Q: The target is an acetyltransferase from Myxococcaceae, possibly a single domain of it: MGPNALSFYRTARRLRAAGVPLLPQVLSTLGERLHQTRLDLRAQLGEGVELGYGGIGVVVAPGVHVGPRTFLCQNVTLGERPDAPGVPRLGADVMVGAGAMVLGPVTVGDHAEIGANAVVTEDVPPGAVVAGVPARILRRKPLPPAPATV

The starting minibinder is: NAMSKEESKKLVKEEEAKGISSGREFALLLKPLADMALDIALNPESNFSKEEKEEVWELAKEAIRELAKKIGFKSKELLEEILALFRSAIMHN

Computed backbone of the complex, before any changes:
Amino acid sequence: MGPNALSFYRTARRLRAAGVPLLPQVLSTLGERLHQTRLDLRAQLGEGVELGYGGIGVVVAPGVHVGPRTFLCQNVTLGERPDAPGVPRLGADVMVGAGAMVLGPVTVGDHAEIGANAVVTEDVPPGAVVAGVPARILRRKPLPPAPATV
Amino acid sequence: NAMSKEESKKLVKEEEAKGISSGREFALLLKPLADMALDIALNPESNFSKEEKEEVWELAKEAIRELAKKIGFKSKELLEEILALFRSAIMHN
């Protein structure tokens, strides 16, 4: 498998970190156009982040943080709301279903699962499975080392 | 070899300016190549065969390598990454 949208994003980020002018944006734009994504270079995508179907329709706004190994299905939006300053921060090992929107200054905890087409505008606890518009918690997965009451 | 404090400062400034200038030159050449790659890949009026795309890639590869050498682009790892990205763009489908 050759370079994908993330390959463009990551090489551009490395060039940006090295202080190379202009070229980071050239490569970023090239990748975004080829793969129909918007992966702003000011976003932080952790190690092992993957995009569904090559990232088609994925939009990640500036400043968004996505933790390691999180999976973003196609048509996912991680961005702002018009009336709430700030952008999402997603933890590690999160699954974001196709078409889901995570909007505004919300925290999505590690191992959370966000259902397809869900609209998340409130914090999602670690291991929570949420769905719907607006998203609601359907259940909580057991997570070590946070044991529940006996 | 002992360099004066003034010589050291001048050298640091020259290396910083050279790095910035080198990056601008790289980008200025690579931007038109990126635009060409997008046209080849995405323009419906573009009719490049696979063989023609390979020929374009070979020319682009040599141009990128020659420019990187001319401007002293130091990271071979990043250069190979850049080359792979351009190949994937030109050969897109």

A: Every structure and outcome here is computed, and none is measured.

Q: Consider the binder replacements E15Q and A27G. E15 has no steady target contact, while A27 rests against target L22 and L23. Does the pair raise, lower or preserve binding?

A: It raises predicted binding, making this the current lead. Q15 stays off the interface, G27 just grazes target L22, L23 and V26, and binder L85 gains target L27. Losing a methyl group may let the helices settle closer, though neither replacement is isolated.

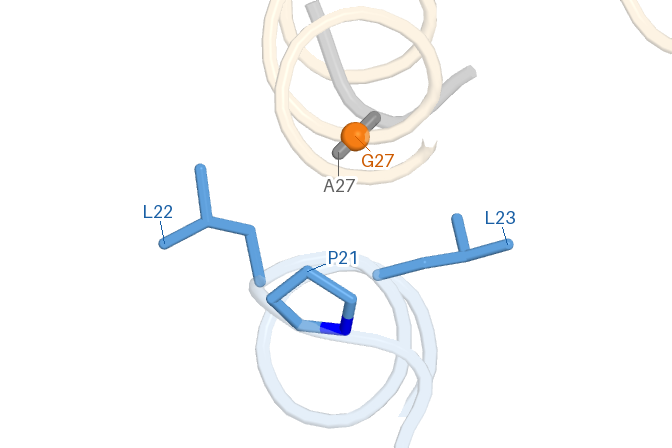
A27G near target P21, L22 and L23, with the old side chain gray, the new one orange and target residues blue. Only one of the repeated predictions is pictured each time, with dashes for its possible hydrogen bonds; some don't hold up in repeat predictions, and the text doesn't count them.

Q: Assume G23Y and L85F are added. G23 brushes target P21, and L85 nestles among target P3, S7, F8, T11 and L27. Is binding predicted to drop?

A: Yes, sharply, and the complex can't be modelled with confidence. Either new ring might crowd a close fit.

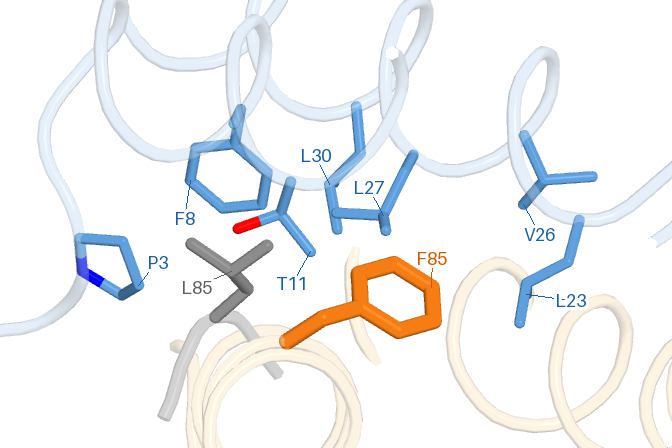
L85F with target P3, F8, T11, L23, V26, L27 and L30.

Q: Can you tell me whether G27R, at the glycine skimming target L22, L23 and V26, damages the interface?

A: Yes, binding likely suffers badly, and no reliable arrangement emerges. A long, charged arginine probably suits neither the narrow space nor its greasy surroundings.

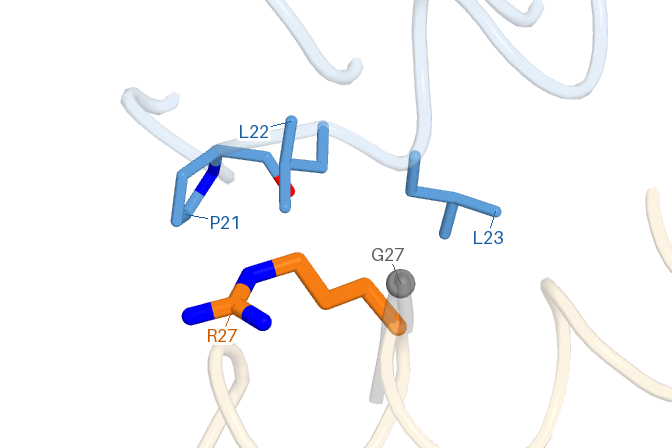
G27R beside target P21, L22 and L23.

Q: Binder F73, in a loop, leans on target L15. Should I expect F73I to boost binding?

A: No, expect a steep decline. I73 has no lasting target contact, and the salt bridge from binder E77 to target R14 disappears. The shorter, branched side chain may lack the ring's reach.

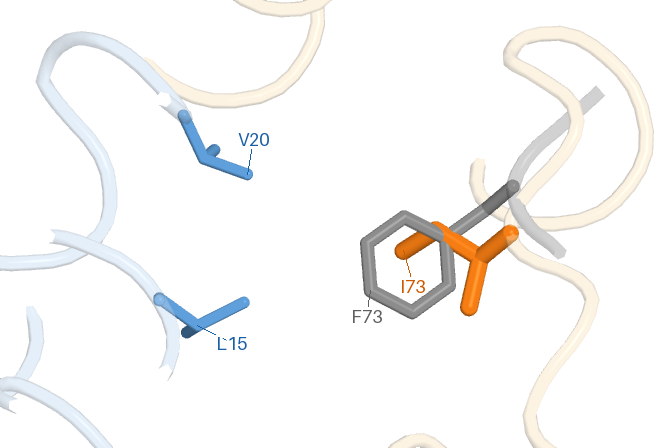
F73I near target L15 and V20.

Q: With F73 on target L15 and L78, in helix 4, on target R14, does the F73L and L78Y variant gain or lose affinity?

A: It loses much of its predicted affinity. Y78 touches target R14 and L15, but L73 lets go of the target. That echoes isoleucine and suggests the ring at 73 matters, although the tyrosine could contribute to the loss.

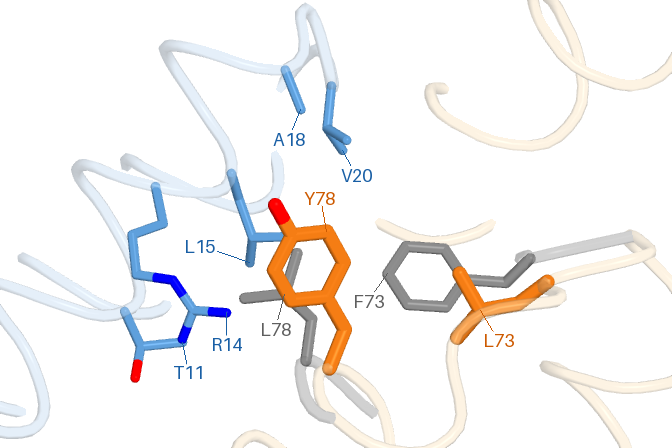
L78Y and F73L with target T11, R14, L15, A18 and V20.

Q: G27 grazes target L22, L23 and V26, and K31 lies against V26. Sort G27A with K31R: stronger binder, weaker binder or no change?

A: A much weaker binder, by prediction. A27 regains its contacts with target L22 and L23, while R31 only skims V26. The restored methyl may hold the helices apart, or arginine may fit less well than lysine.

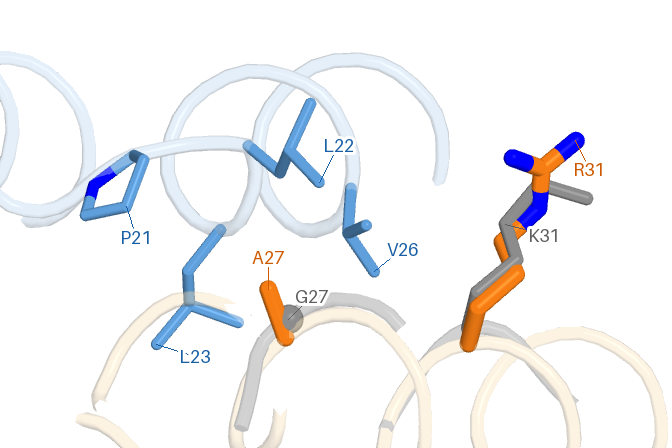
G27A and K31R by target P21, L22, L23 and V26.

Q: Consider A41G and S88N. A41 lightly touches target L34, and S88 meets target P3. Is binding raised, lowered or preserved?

A: Predicted binding falls a long way. G41 loses its slight contact and N88 still meets target P3, which explains little. Glycine may loosen helix 2, but its effect isn't separated from asparagine's.

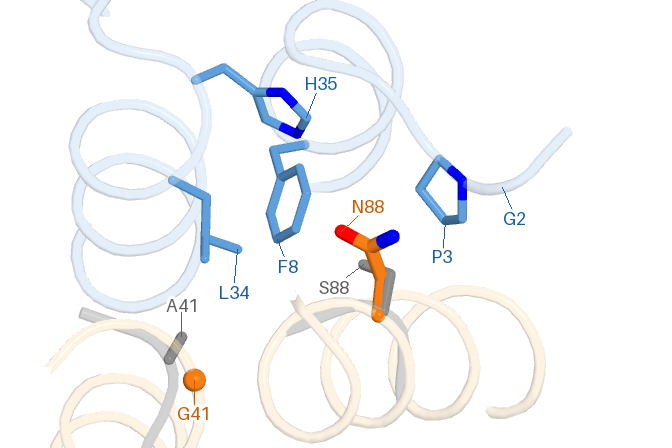
S88N and A41G with target G2, P3, F8, L34 and H35.

Q: Binder A34 and A89 both sit against target L30. Assuming A34L and A89S, is binding predicted to drop?

A: Yes, heavily, with no trustworthy placement of the binder. Leucine may be too large here, or serine too polar beside target L30.

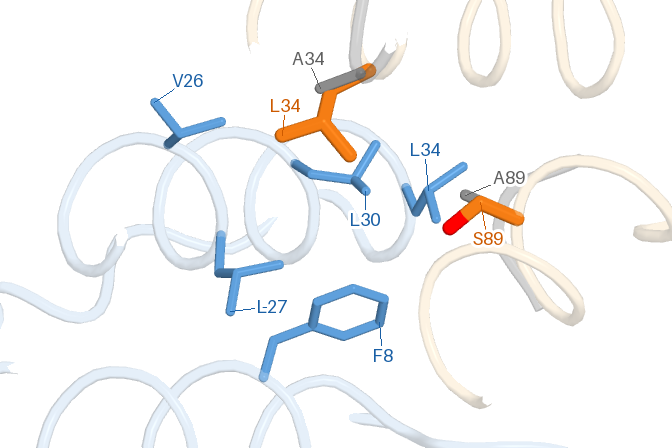
A89S and A34L among target F8, V26, L27, L30 and L34.

Q: Would F73Y, at the ring resting on target L15, damage the interface?

A: No, binding likely holds about level, and the current lead keeps F73. Y73 only brushes target L15, yet fares far better than isoleucine. The aromatic shape may therefore count for more than that one contact.

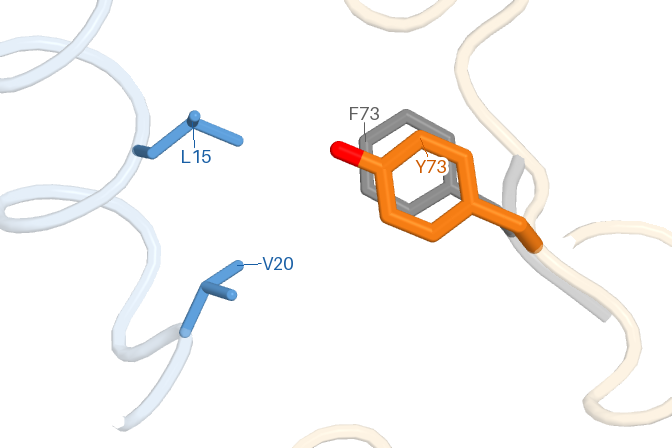
F73Y next to target L15 and V20.

Q: F73 touches target L15, and L85 touches target P3, S7, F8, T11 and L27. Should I expect a boost from F73P with L85G?

A: No, expect a major decline, with the binding geometry left uncertain. The pair removes both the ring and a well-connected leucine, and glycine may also weaken helix 4.

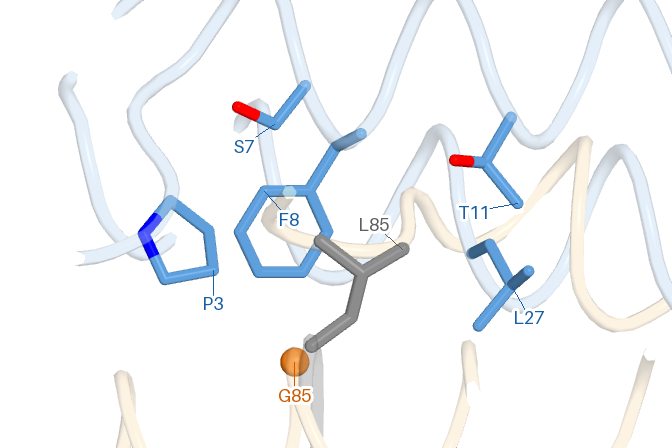
L85G laid onto the earlier design's pose, with target P3, S7, F8, T11 and L27.

Q: L78 contacts target R14, and S88 contacts target P3. Tell me whether L78M with S88T gains or loses affinity.

A: Predicted affinity drops substantially. M78 trades target R14 for L15, and T88 stays on P3. Methionine's flexibility or threonine's branching within a helix could be costly, but the contacts don't settle it.

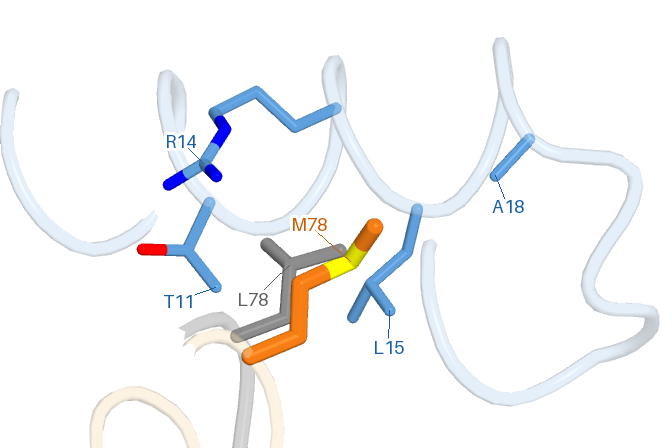
L78M near target T11, R14, L15 and A18.

Q: I82 sits on target L15, and A89 on target L30. Is I82W with A89L stronger, weaker or unchanged?

A: It is predicted to be far weaker, and no dependable complex forms in the model. Both side chains grow, plausibly overfilling the space between helix 4 and the target.

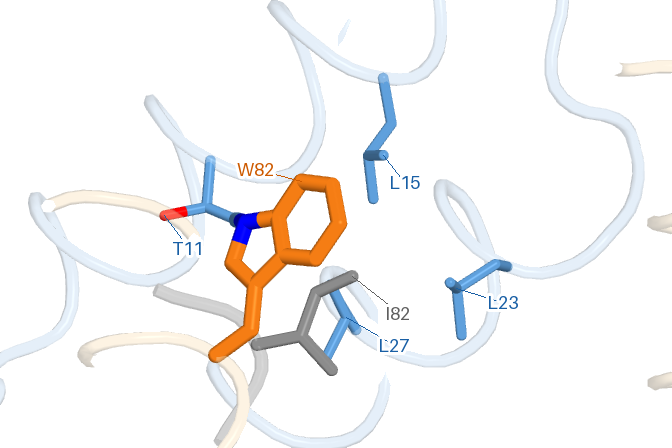
I82W amid target T11, L15, L23 and L27.

Q: Consider G23P, where the glycine just reaches target P21. Does it raise, lower or preserve binding?

A: It raises predicted binding and becomes the current lead. P23 settles against target P21, and binder E81 gains close contact with target T11. Proline probably offers a compact nonpolar surface while steadying the start of helix 2. The salt bridge from binder E77 to target R14 is lost, so it seems dispensable.

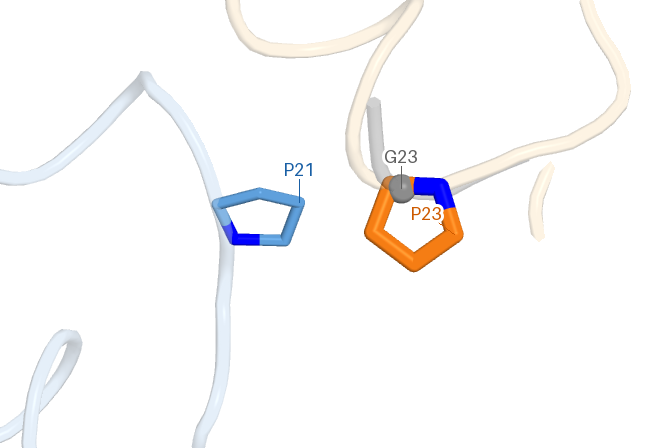
G23P beside target P21.

Q: Assume S8A and E16K are introduced in binder helix 1, where neither residue steadily touches the target. Is binding predicted to drop?

A: No, it's predicted to rise, and both join the current lead. Neither new residue engages the target, so contacts offer no explanation. Alanine's preference for helices or the altered surface charge might help indirectly.

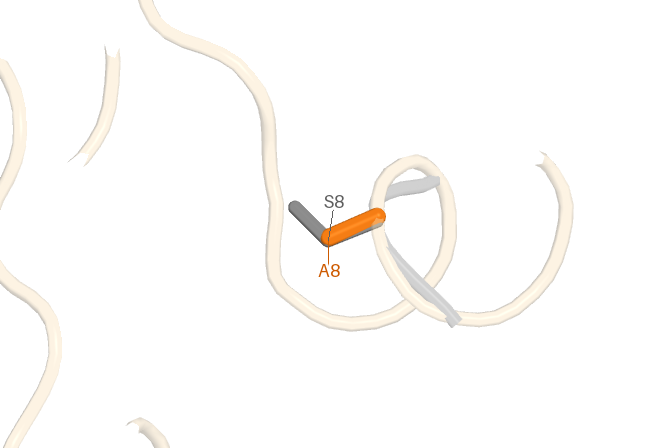
S8A, with no target residue close enough to draw.

Q: G27 skims target L22, L23 and V26, and L78 now touches target R14 and L15. Do G27D and L78M damage the interface?

A: Yes, binding likely suffers greatly. D27 presses on target L22, and M78 keeps both contacts. Binder L42, I71 and I82 gain target L34, V20 and L23, respectively, but binder P23 and R24 lose target P21, and R24 also loses L22. A charge against leucine may displace the start of helix 2, though methionine's part isn't isolated.

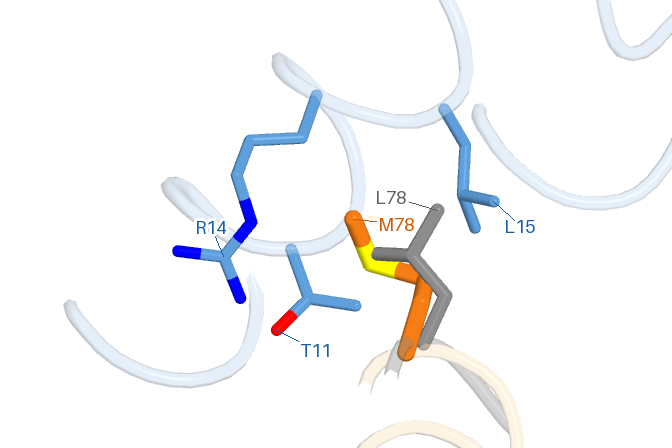
L78M with target T11, R14 and L15.

Q: Which design is best overall?

A: The one carrying S8A, E15Q, E16K, G23P and A27G. It is predicted to bind far better than the start, with a confidently modelled interface: NAMSKEEAKKLVKEQKAKGISSPREFGLLLKPLADMALDIALNPESNFSKEEKEEVWELAKEAIRELAKKIGFKSKELLEEILALFRSAIMHN

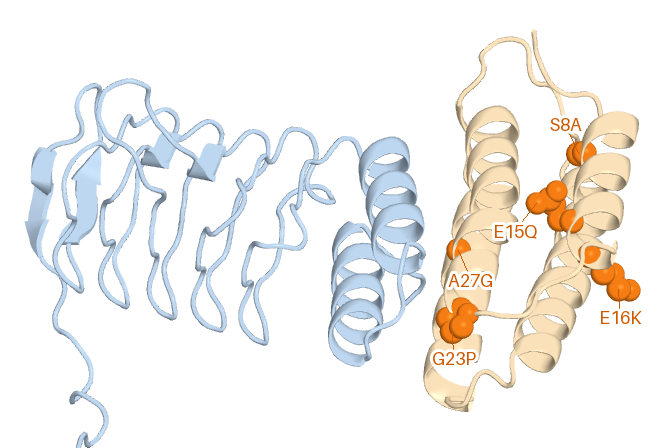
The final complex, with the target pale blue, the binder pale orange and side chains that differ from the start as orange spheres.

Q: What does this target want from a binder?

A: The predictions favor a close, largely nonpolar fit from helices 2 and 4. In helix 2, they favor proline at 23 against target P21, and glycine at 27. Binder R24, F26, L28, L30 and K31 cover target P21, L22, L23 and V26, while binder A34, L38 and L42 cover target L30, R33 and L34.

The loop prefers phenylalanine or tyrosine at 73, near target L15. In helix 4, the favored design keeps medium-sized hydrophobic residues at 78, 82 and 85, F86 on target L27, and small residues at 88 and 89. Binder E81 supplies a hydrogen bond to target T11 and a salt bridge to target R14.

Avoid arginine at 27 and losing the aromatic ring at 73. Be wary of any other side chain at 27, extra bulk at 34, 82, 85 or 89, and replacing L78 or S88, though those warnings rest on paired replacements.